Antibody variants against a Sphingobium JAB domain-containing protein

The target is a JAB domain-containing protein from Sphingobium, possibly a single domain of it. Its sequence is: MVAGMRNPASLQLLVLDDEWRPLHRLHADHDWRRTMDALLRWDSRWLAIEQRRTGGLLPHWADIRLTRVLSKRLRPMEIGLADHVIHSGQGRFSFREAGLL

The site spans strands, a helical stretch and nearby loops. The binder is an antibody Fv with chains VH and VL, starting as: VH: EVQLVQSGAEVKKPGSSVKVSCKASGGIFRNLMISWVRQAPGQGLEWMGVIVPIFDKINYAQKFQGRVTITADESTSTAYMELSSLRSEDTAVYYCARVDLNSTSQRALEYWGQGTLVTVSS VL: NFMLTQPHSVSESPGKTVTISCTRSSGSIYYSTIQWYQQRPGSAPTTVIYDNNKRLSGVPDRFSGSIDSSSNSASLTISGLKTEDEADYYCQSFDYRSTEKVFGGGTKLTVL

Co-folded model of the target and the binder:
Amino acid sequence: MVAGMRNPASLQLLVLDDEWRPLHRLHADHDWRRTMDALLRWDSRWLAIEQRRTGGLLPHWADIRLTRVLSKRLRPMEIGLADHVIHSGQGRFSFREAGLL
Amino acid sequence: EVQLVQSGAEVKKPGSSVKVSCKASGGIFRNLMISWVRQAPGQGLEWMGVIVPIFDKINYAQKFQGRVTITADESTSTAYMELSSLRSEDTAVYYCARVDLNSTSQRALEYWGQGTLVTVSS
Amino acid sequence: NFMLTQPHSVSESPGKTVTISCTRSSGSIYYSTIQWYQQRPGSAPTTVIYDNNKRLSGVPDRFSGSIDSSSNSASLTISGLKTEDEADYYCQSFDYRSTEKVFGGGTKLTVL
């Protein structure tokens, strides 16, 4: 049993409008509580995760777990998770396009 | 060497079904995201659906929901698309297309099969 | 659902530059990105541009892509036109709500 996951240094959150256009870009803090408090102030309905790393594009178990944990935390706030995108080199992996969201 | 080789042309009667195969070589099959796209004579491209074997996920375009079935057989590195209740409007060239989830953007249809002409005629 | 609108045809002389437009009716063109495909007569499509402006390996650098978020549109630009560039060109984007890939209607490029 591990307390919540800490954010990778290259993790960013995109706050989106109802047309999924970017409104704000956040560098995710190591403390997710502070990040969630900021999201409540903006009263946005949509969020996307963007992550850059070296190596492959396929999600690791930790990436899938992050998506699930964040989705659960966003649900009471009535915020939808639009996508989780992993970037590596010139490639990108979309959780939603691959059916993981 | 990457290749997508599709089954040969078929002539079908209205009301029947057709199943088109797409054998993929090059790379690791379960890492592929395989889409099916069709093109009626003189018309544009129309996305039908996708299979993502590594995650056991399939998604269909709403227009084809209920008539299309996409499957994959990892042992033969082959994807299949079956379209039922055929009508003359289903006459088209059917393409499979792929991206390797680990090597490029999955939003692109990186490599395409040669196409399979399906003709639906009375 | 959204639509991708392309001109039906464009033409230009060899050596000149042509631009093919693609306008998305709703939802952000930037976030969902635009892909471009080339289809010569009788052939399967091939990918030219992915993620708005990235060329697939082997695509000549005279092909470029761009987007304009304010008009919610994308452009495929082909400089130094060659007769071999004569083909149909399709833009494509992703509908996050329906989880479908959506193609534009296609543009026939004629090199005169």

On the target, the site includes strand residues L16, A48 and G91 to S94, helix residues R96 to A98, and loop residues E19 to R21, G56 to P59, A82, D83, Q90, G99 and L100. Binder residues always carry a VH or VL label, and unlabelled residues belong to the target. Numbering is sequential along each chain.

All structures and effects on binding here are a prediction model's presumably reasonable guesses, and none is measured. Each candidate carries swaps made on the reference, the best design so far, and is compared with it.

Q: VH T104 in CDR-H3 grazes L57 and G91, while VH Q106 rests on F93 and hydrogen-bonds to the S94 backbone. What does VH T104->P/Q106->T do?

A: It is expected to hurt, so the start remains the reference. The candidate cannot be placed reliably on the target. Proline restricts the backbone and may distort the loop, but the effects of the two swaps cannot be separated.

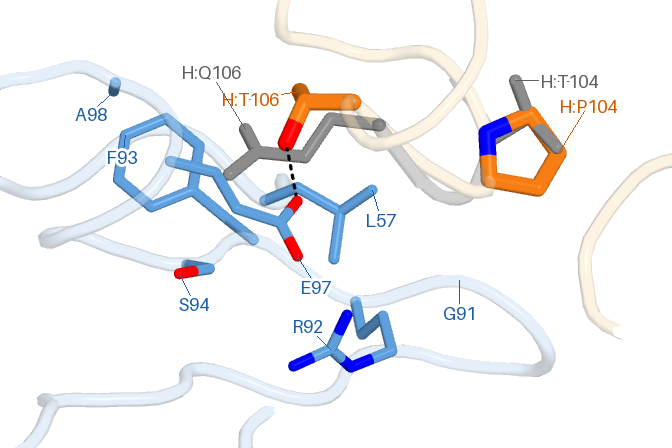
VH T104->P/Q106->T near L57, G91, F93 and S94, with old side chains gray, new ones orange and target residues blue. Each close-up shows one of several predicted models, with close polar atoms joined by dashes; a bond that most other predictions lack is treated as absent in the text.

Q: VH S105, in the same loop, has no lasting contact with the target. How does VH S105->T fare?

A: Predicted binding is essentially unchanged, and the reference stays. Threonine finds no steady partner either, so its extra methyl group probably matters little, although some contacts shift elsewhere.

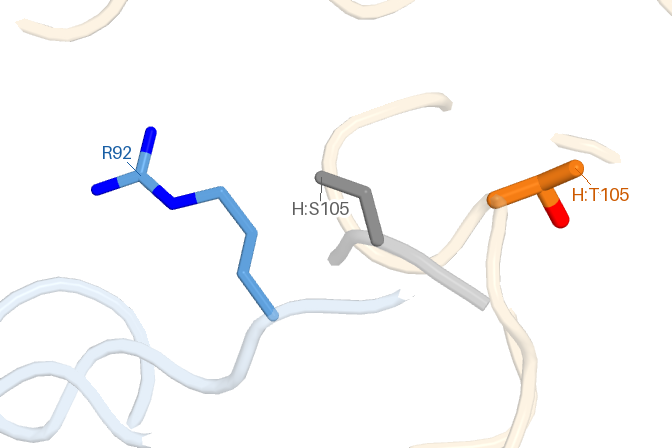
VH S105->T beside target R92.

Q: VH F55 in CDR-H2 nestles among P59, F93, A98 and L100. VL S28 in CDR-L1 touches R21 and shares a backbone hydrogen bond with E19. What about VH F55->W / VL S28->A?

A: This is a far poorer predicted binder and is dropped. No dependable complex emerges. Tryptophan may be too bulky for that hydrophobic patch, though the VL swap could contribute.

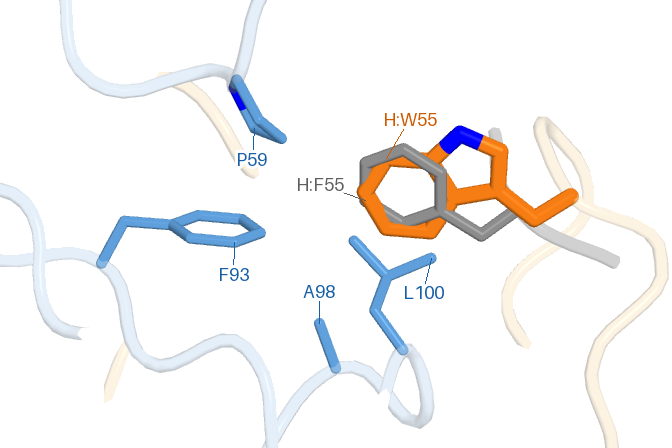
VH F55->W among target P59, F93, A98 and L100.

Q: VL R97 in CDR-L3 hydrogen-bonds to the D18 backbone. What happens when it changes along with the same phenylalanine, in VH F55->L / VL R97->W?

A: Predicted binding is greatly reduced, and the reference holds. The new contacts are uncertain. Leucine is hydrophobic but lacks the broad, flat ring, so it may fill the patch poorly. The added tryptophan may also play a part.

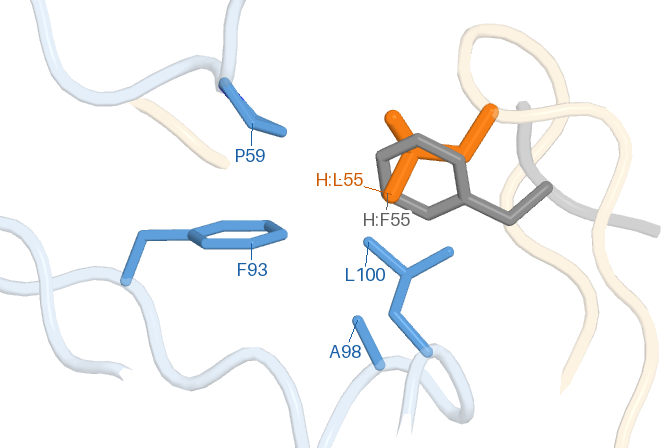
VH F55->L among target P59, F93, A98 and L100.

Q: VH I54 in CDR-H2 only brushes L58, and VL S28 lies against E19 and R21. What comes of VH I54->T / VL S28->F?

A: The pair is predicted to be harmless, without benefit, and is not kept. Threonine makes no steady contact. Phenylalanine retains the backbone bond to E19 and spreads over W20, R21 and P22. That added packing may be offset by polar contacts lost elsewhere.

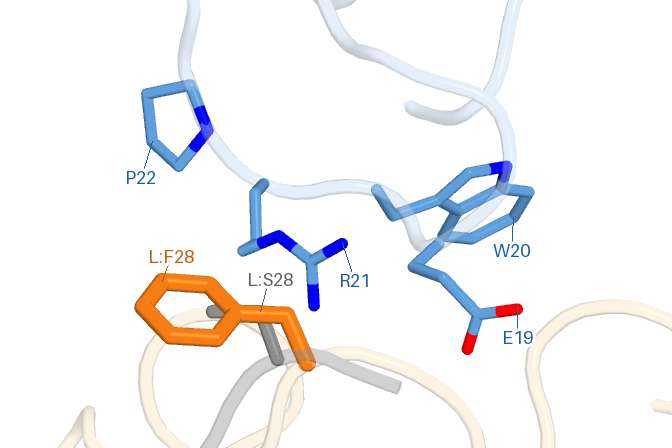
VL S28->F beside target E19, W20, R21 and P22.

Q: VH N31 in CDR-H1 lightly touches L58, and VL Y31 in CDR-L1 leans on L14 and A48. How does VH N31->Y / VL Y31->Q compare?

A: It is predicted to bind more weakly and is set aside. Its position on the target is unresolved. Flexible, polar glutamine may be a poor substitute for a ring against nonpolar residues, though the larger VH side chain could also interfere.

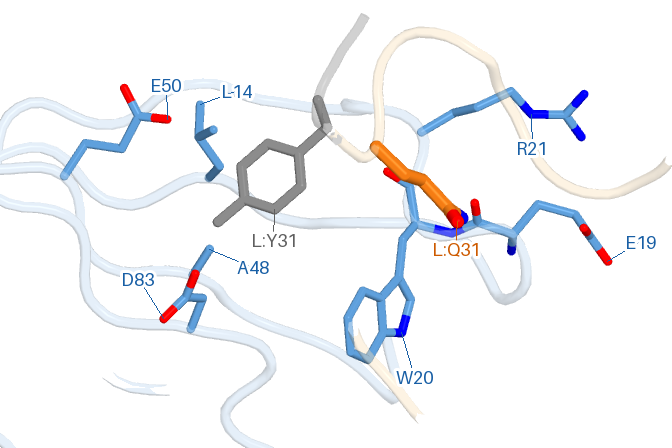
VL Y31->Q, laid onto the earlier design's pose, near target L14, W20 and A48.

Q: VH F55 sits in the patch around F93, whereas VL S26 in CDR-L1 has no regular partner. What follows from VH F55->M / VL S26->R?

A: The candidate is predicted to bind much more weakly, leaving the reference in place. It has no trustworthy modelled arrangement. Tryptophan, leucine and methionine at VH 55 all accompany large losses, which suggests a preference for phenylalanine's shape, although each comes with another swap.

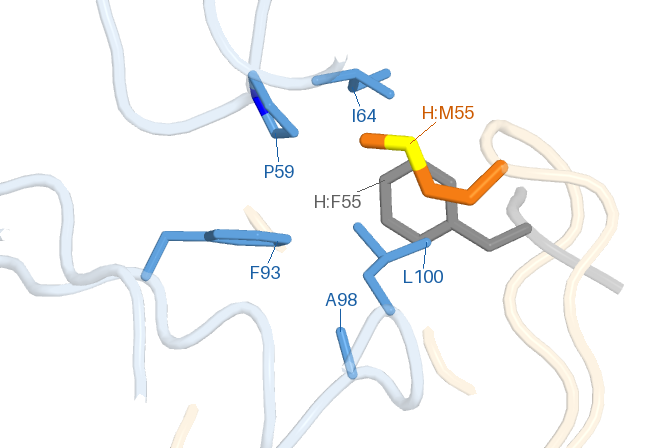
VH F55->M among target P59, I64, F93, A98 and L100.

Q: VH T104 skims L57 and G91, and VL Y31 contacts L14 and A48. What is the effect of VH T104->G / VL Y31->F?

A: Predicted binding is improved, and this candidate becomes the reference. The new residues make only faint contact, glycine with L57 and R92 and phenylalanine with W20. Nearby, VH N102 gains hydrogen bonds to the L57 and L58 backbone. Glycine may let CDR-H3 settle more comfortably, but removing the tyrosine hydroxyl could matter too.

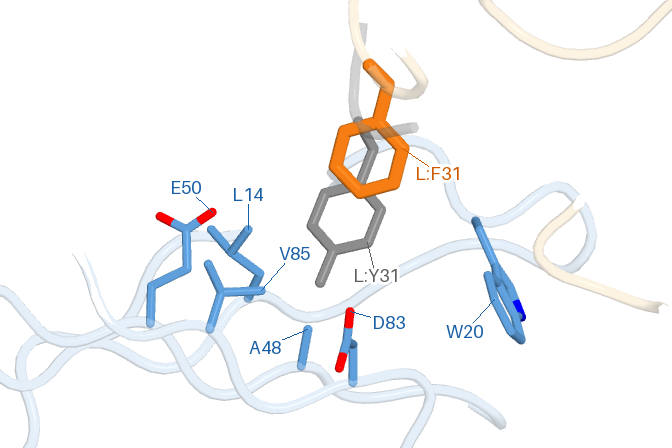
VL Y31->F near target L14, W20, A48 and D83.

Q: VH R107 in CDR-H3 forms a salt bridge with E97 while pressing against positively charged R92. What does VH R107->S do?

A: This swap is expected to help and is carried forward. Serine hydrogen-bonds to both R92 and E97, and VH Q106 gains a backbone bond with R92. A small, neutral hydroxyl can partner either charge, so relief from repulsion and crowding probably outweighs the lost salt bridge.

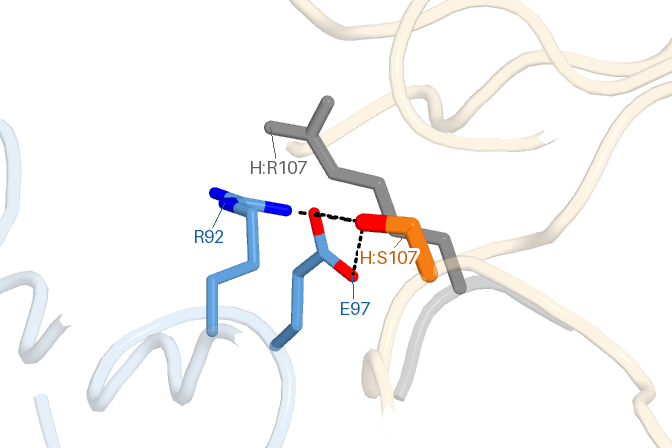
VH R107->S with target R92 and E97.

Q: VH Q106 now bonds to the R92 and S94 backbone and lies against F93, S94, E97 and A98. VL Y96 in CDR-L3 rests on W20 and R96. How does VH Q106->T / VL Y96->K fare?

A: It is a better predicted binder and the new reference. Threonine keeps those backbone bonds and adds a hydrogen bond to E97. Lysine retains contact with W20 and R96 and forms a salt bridge with D83, despite nearing the like charge of R92. Either swap could supply the gain. Threonine's acceptability here hints that proline is the trouble in the first candidate, although the backgrounds differ.

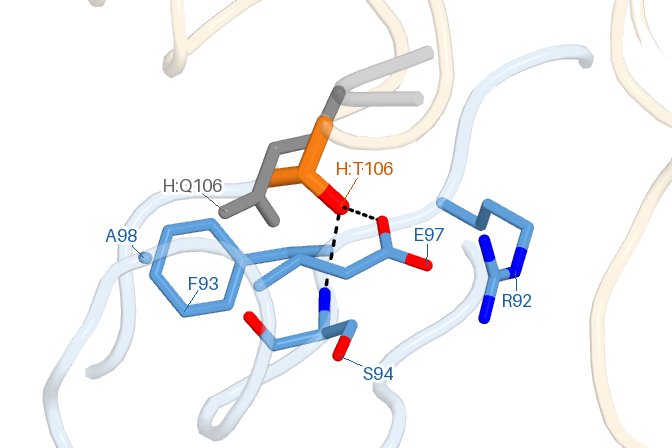
VH Q106->T with target R92, F93, S94, E97 and A98.

Q: Framework residue VL Y50 just reaches Q90, while VL R97 bonds to the D18 backbone and touches W20. What about VL Y50->V/R97->N?

A: The candidate is predicted to bind more tightly, and both swaps join the reference. Neither new residue holds a steady contact, so their own contacts do not explain the result. Elsewhere, VH G104 and VH T106 gain bonds to the R92 backbone, which may reflect a small adjustment of the whole interface.

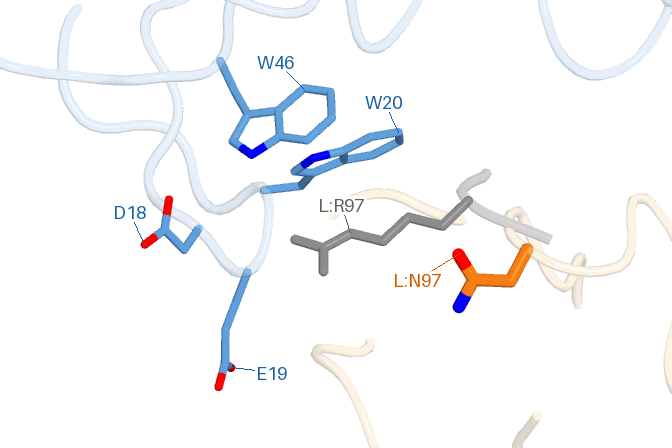
VL R97->N near target D18, E19, W20 and W46.

Q: VH I54 now sits against L58, and VL Y30 in CDR-L1 has no persistent contact. What happens with VH I54->L / VL Y30->W?

A: Predicted binding stays about level, so neither swap is kept. Leucine preserves the L58 contact, and tryptophan reaches L14 and P22. Extra packing at this edge of the site seems to add little.

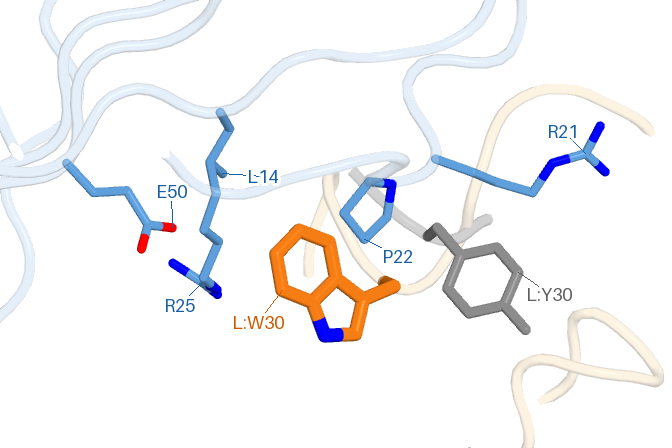
VL Y30->W near target L14, R21 and P22.

Q: VH G104 shares a backbone hydrogen bond with R92, and VL S28 touches E19 and R21. What results from VH G104->L / VL S28->Y?

A: The pair is predicted to be harmful and is discarded. Leucine keeps the R92 bond, and tyrosine contacts only R21. VH N102 loses its G56 contact and its backbone-to-backbone bond with L57, while VH F55 loses A98. A bulky residue at VH 104 may displace the loop, though this candidate alone cannot show that.

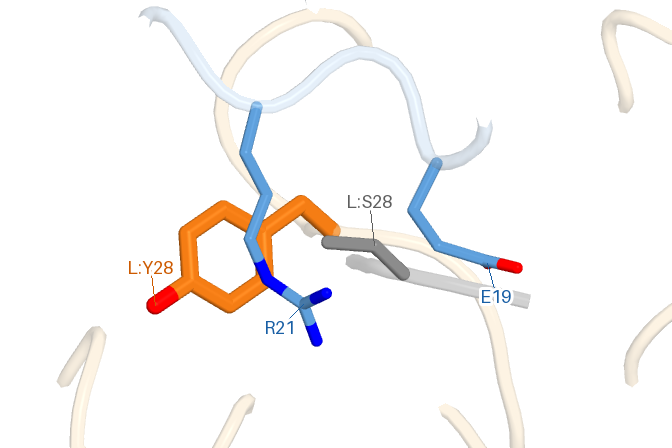
VL S28->Y beside target E19 and R21.

Q: VH S105 has only a glancing contact with R92, while VH S107 hydrogen-bonds to R92 and E97. How does VH S105->G/S107->R compare?

A: Predicted binding is reduced, and both serines stay. Glycine merely brushes L57, R92 and F93. Arginine grazes Q90 and R92 without recovering its salt bridge to E97, and VH G104 and VH T106 lose bonds to the R92 backbone. This fits the idea that arginine is ill suited beside R92, though glycine may also loosen the loop.

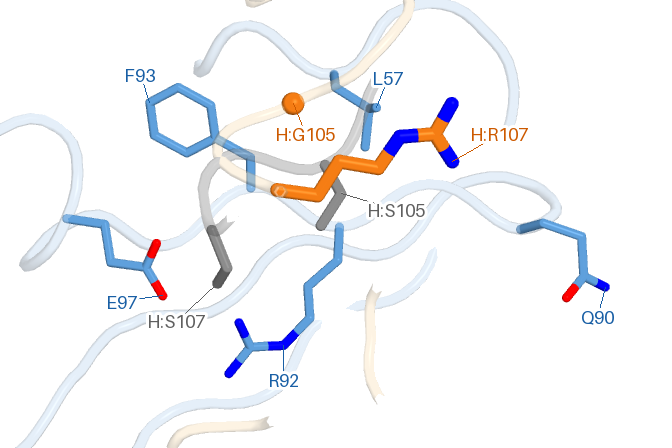
VH S105->G/S107->R near target L57, Q90, R92, F93 and E97.

Q: VH N31 is at the fringe of L58, and VL S28 still meets E19 and R21. What does VH N31->D / VL S28->Y do?

A: It is expected neither to help nor to hurt, and the reference stands. Aspartate remains marginal to L58. Tyrosine makes a backbone bond with E19 and covers W20, R21 and P22, much as phenylalanine does. Its tolerance here points toward VH G104->L as the likelier cause of the loss when those two are paired.

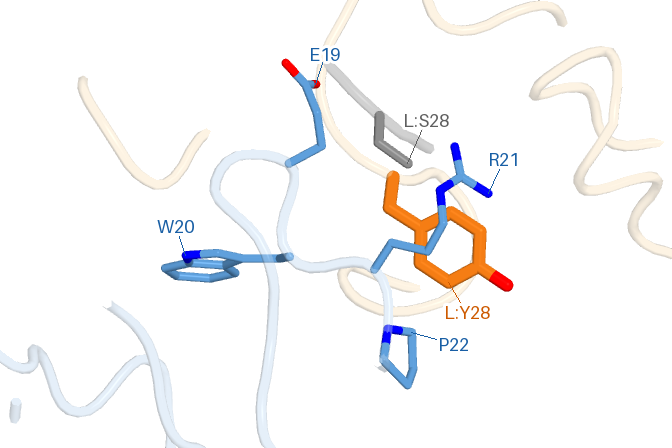
VL S28->Y beside target E19, W20, R21 and P22.

Q: VH N102 in CDR-H3 lies against G56 and L58 and hydrogen-bonds to the L57 and L58 backbone. What is the effect of VH N102->S?

A: The swap is predicted to be harmless but offers no gain and is not adopted. Serine keeps only the L58 contact. The lost bonds apparently contribute little overall, perhaps because water can replace them.

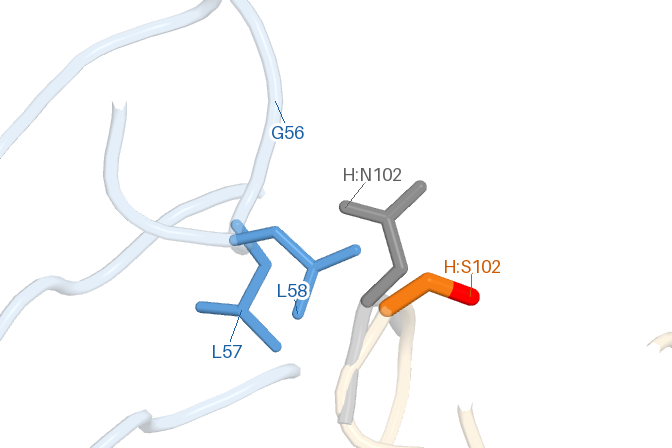
VH N102->S with target G56, L57 and L58.

The best design overall carries VH T104->G/Q106->T/R107->S and VL Y31->F/Y50->V/Y96->K/R97->N. It is a far better predicted binder than the start, and its interface is modelled with confidence. Its sequence is: VH: EVQLVQSGAEVKKPGSSVKVSCKASGGIFRNLMISWVRQAPGQGLEWMGVIVPIFDKINYAQKFQGRVTITADESTSTAYMELSSLRSEDTAVYYCARVDLNSGSTSALEYWGQGTLVTVSS VL: NFMLTQPHSVSESPGKTVTISCTRSSGSIYFSTIQWYQQRPGSAPTTVIVDNNKRLSGVPDRFSGSIDSSSNSASLTISGLKTEDEADYYCQSFDKNSTEKVFGGGTKLTVL

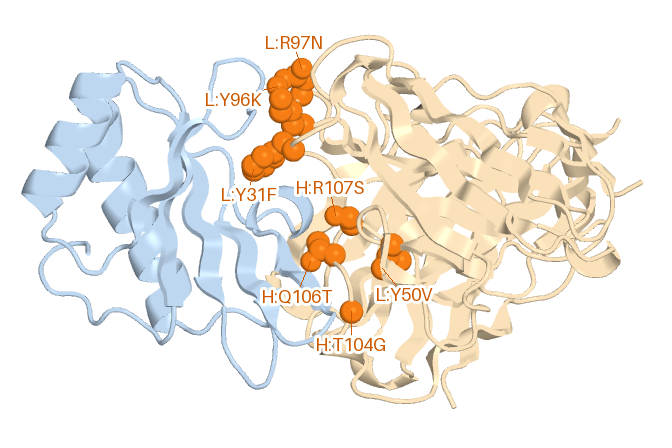
The whole final complex, with the target pale blue, the binder pale orange and side chains that differ from the start as orange spheres.

The predictions favor a binder whose CDR-H3 lies closely along the target strand from R92 to S94. Compact residues suit this stretch: glycine at VH 104 and threonine at VH 106 bond to the target backbone, while neutral serine at VH 107 bridges R92 and E97. Only the serine's benefit is shown by a lone swap. The hydrophobic patch of P59, F93, A98 and L100 appears to want phenylalanine at VH 55, supported by VH L101 on F93 and VH I54 on L58.

In the favored light chain, VL F31 sits among L16, W20, A48, A82 and D83, and VL K96 rests on W20, though its salt bridge to D83 does not persist. VL F94 contacts E97, which also pairs with the positive charge of VL K101.

The predictions argue against arginine at VH 107 and, less directly, against replacing VH F55, putting proline or leucine at VH 104, or putting glutamine at VL 31. Larger rings at VL 28 or VL 30 can add contact without improving predicted binding, so a close fit around R92, F93 and E97 appears to matter more than a wider footprint.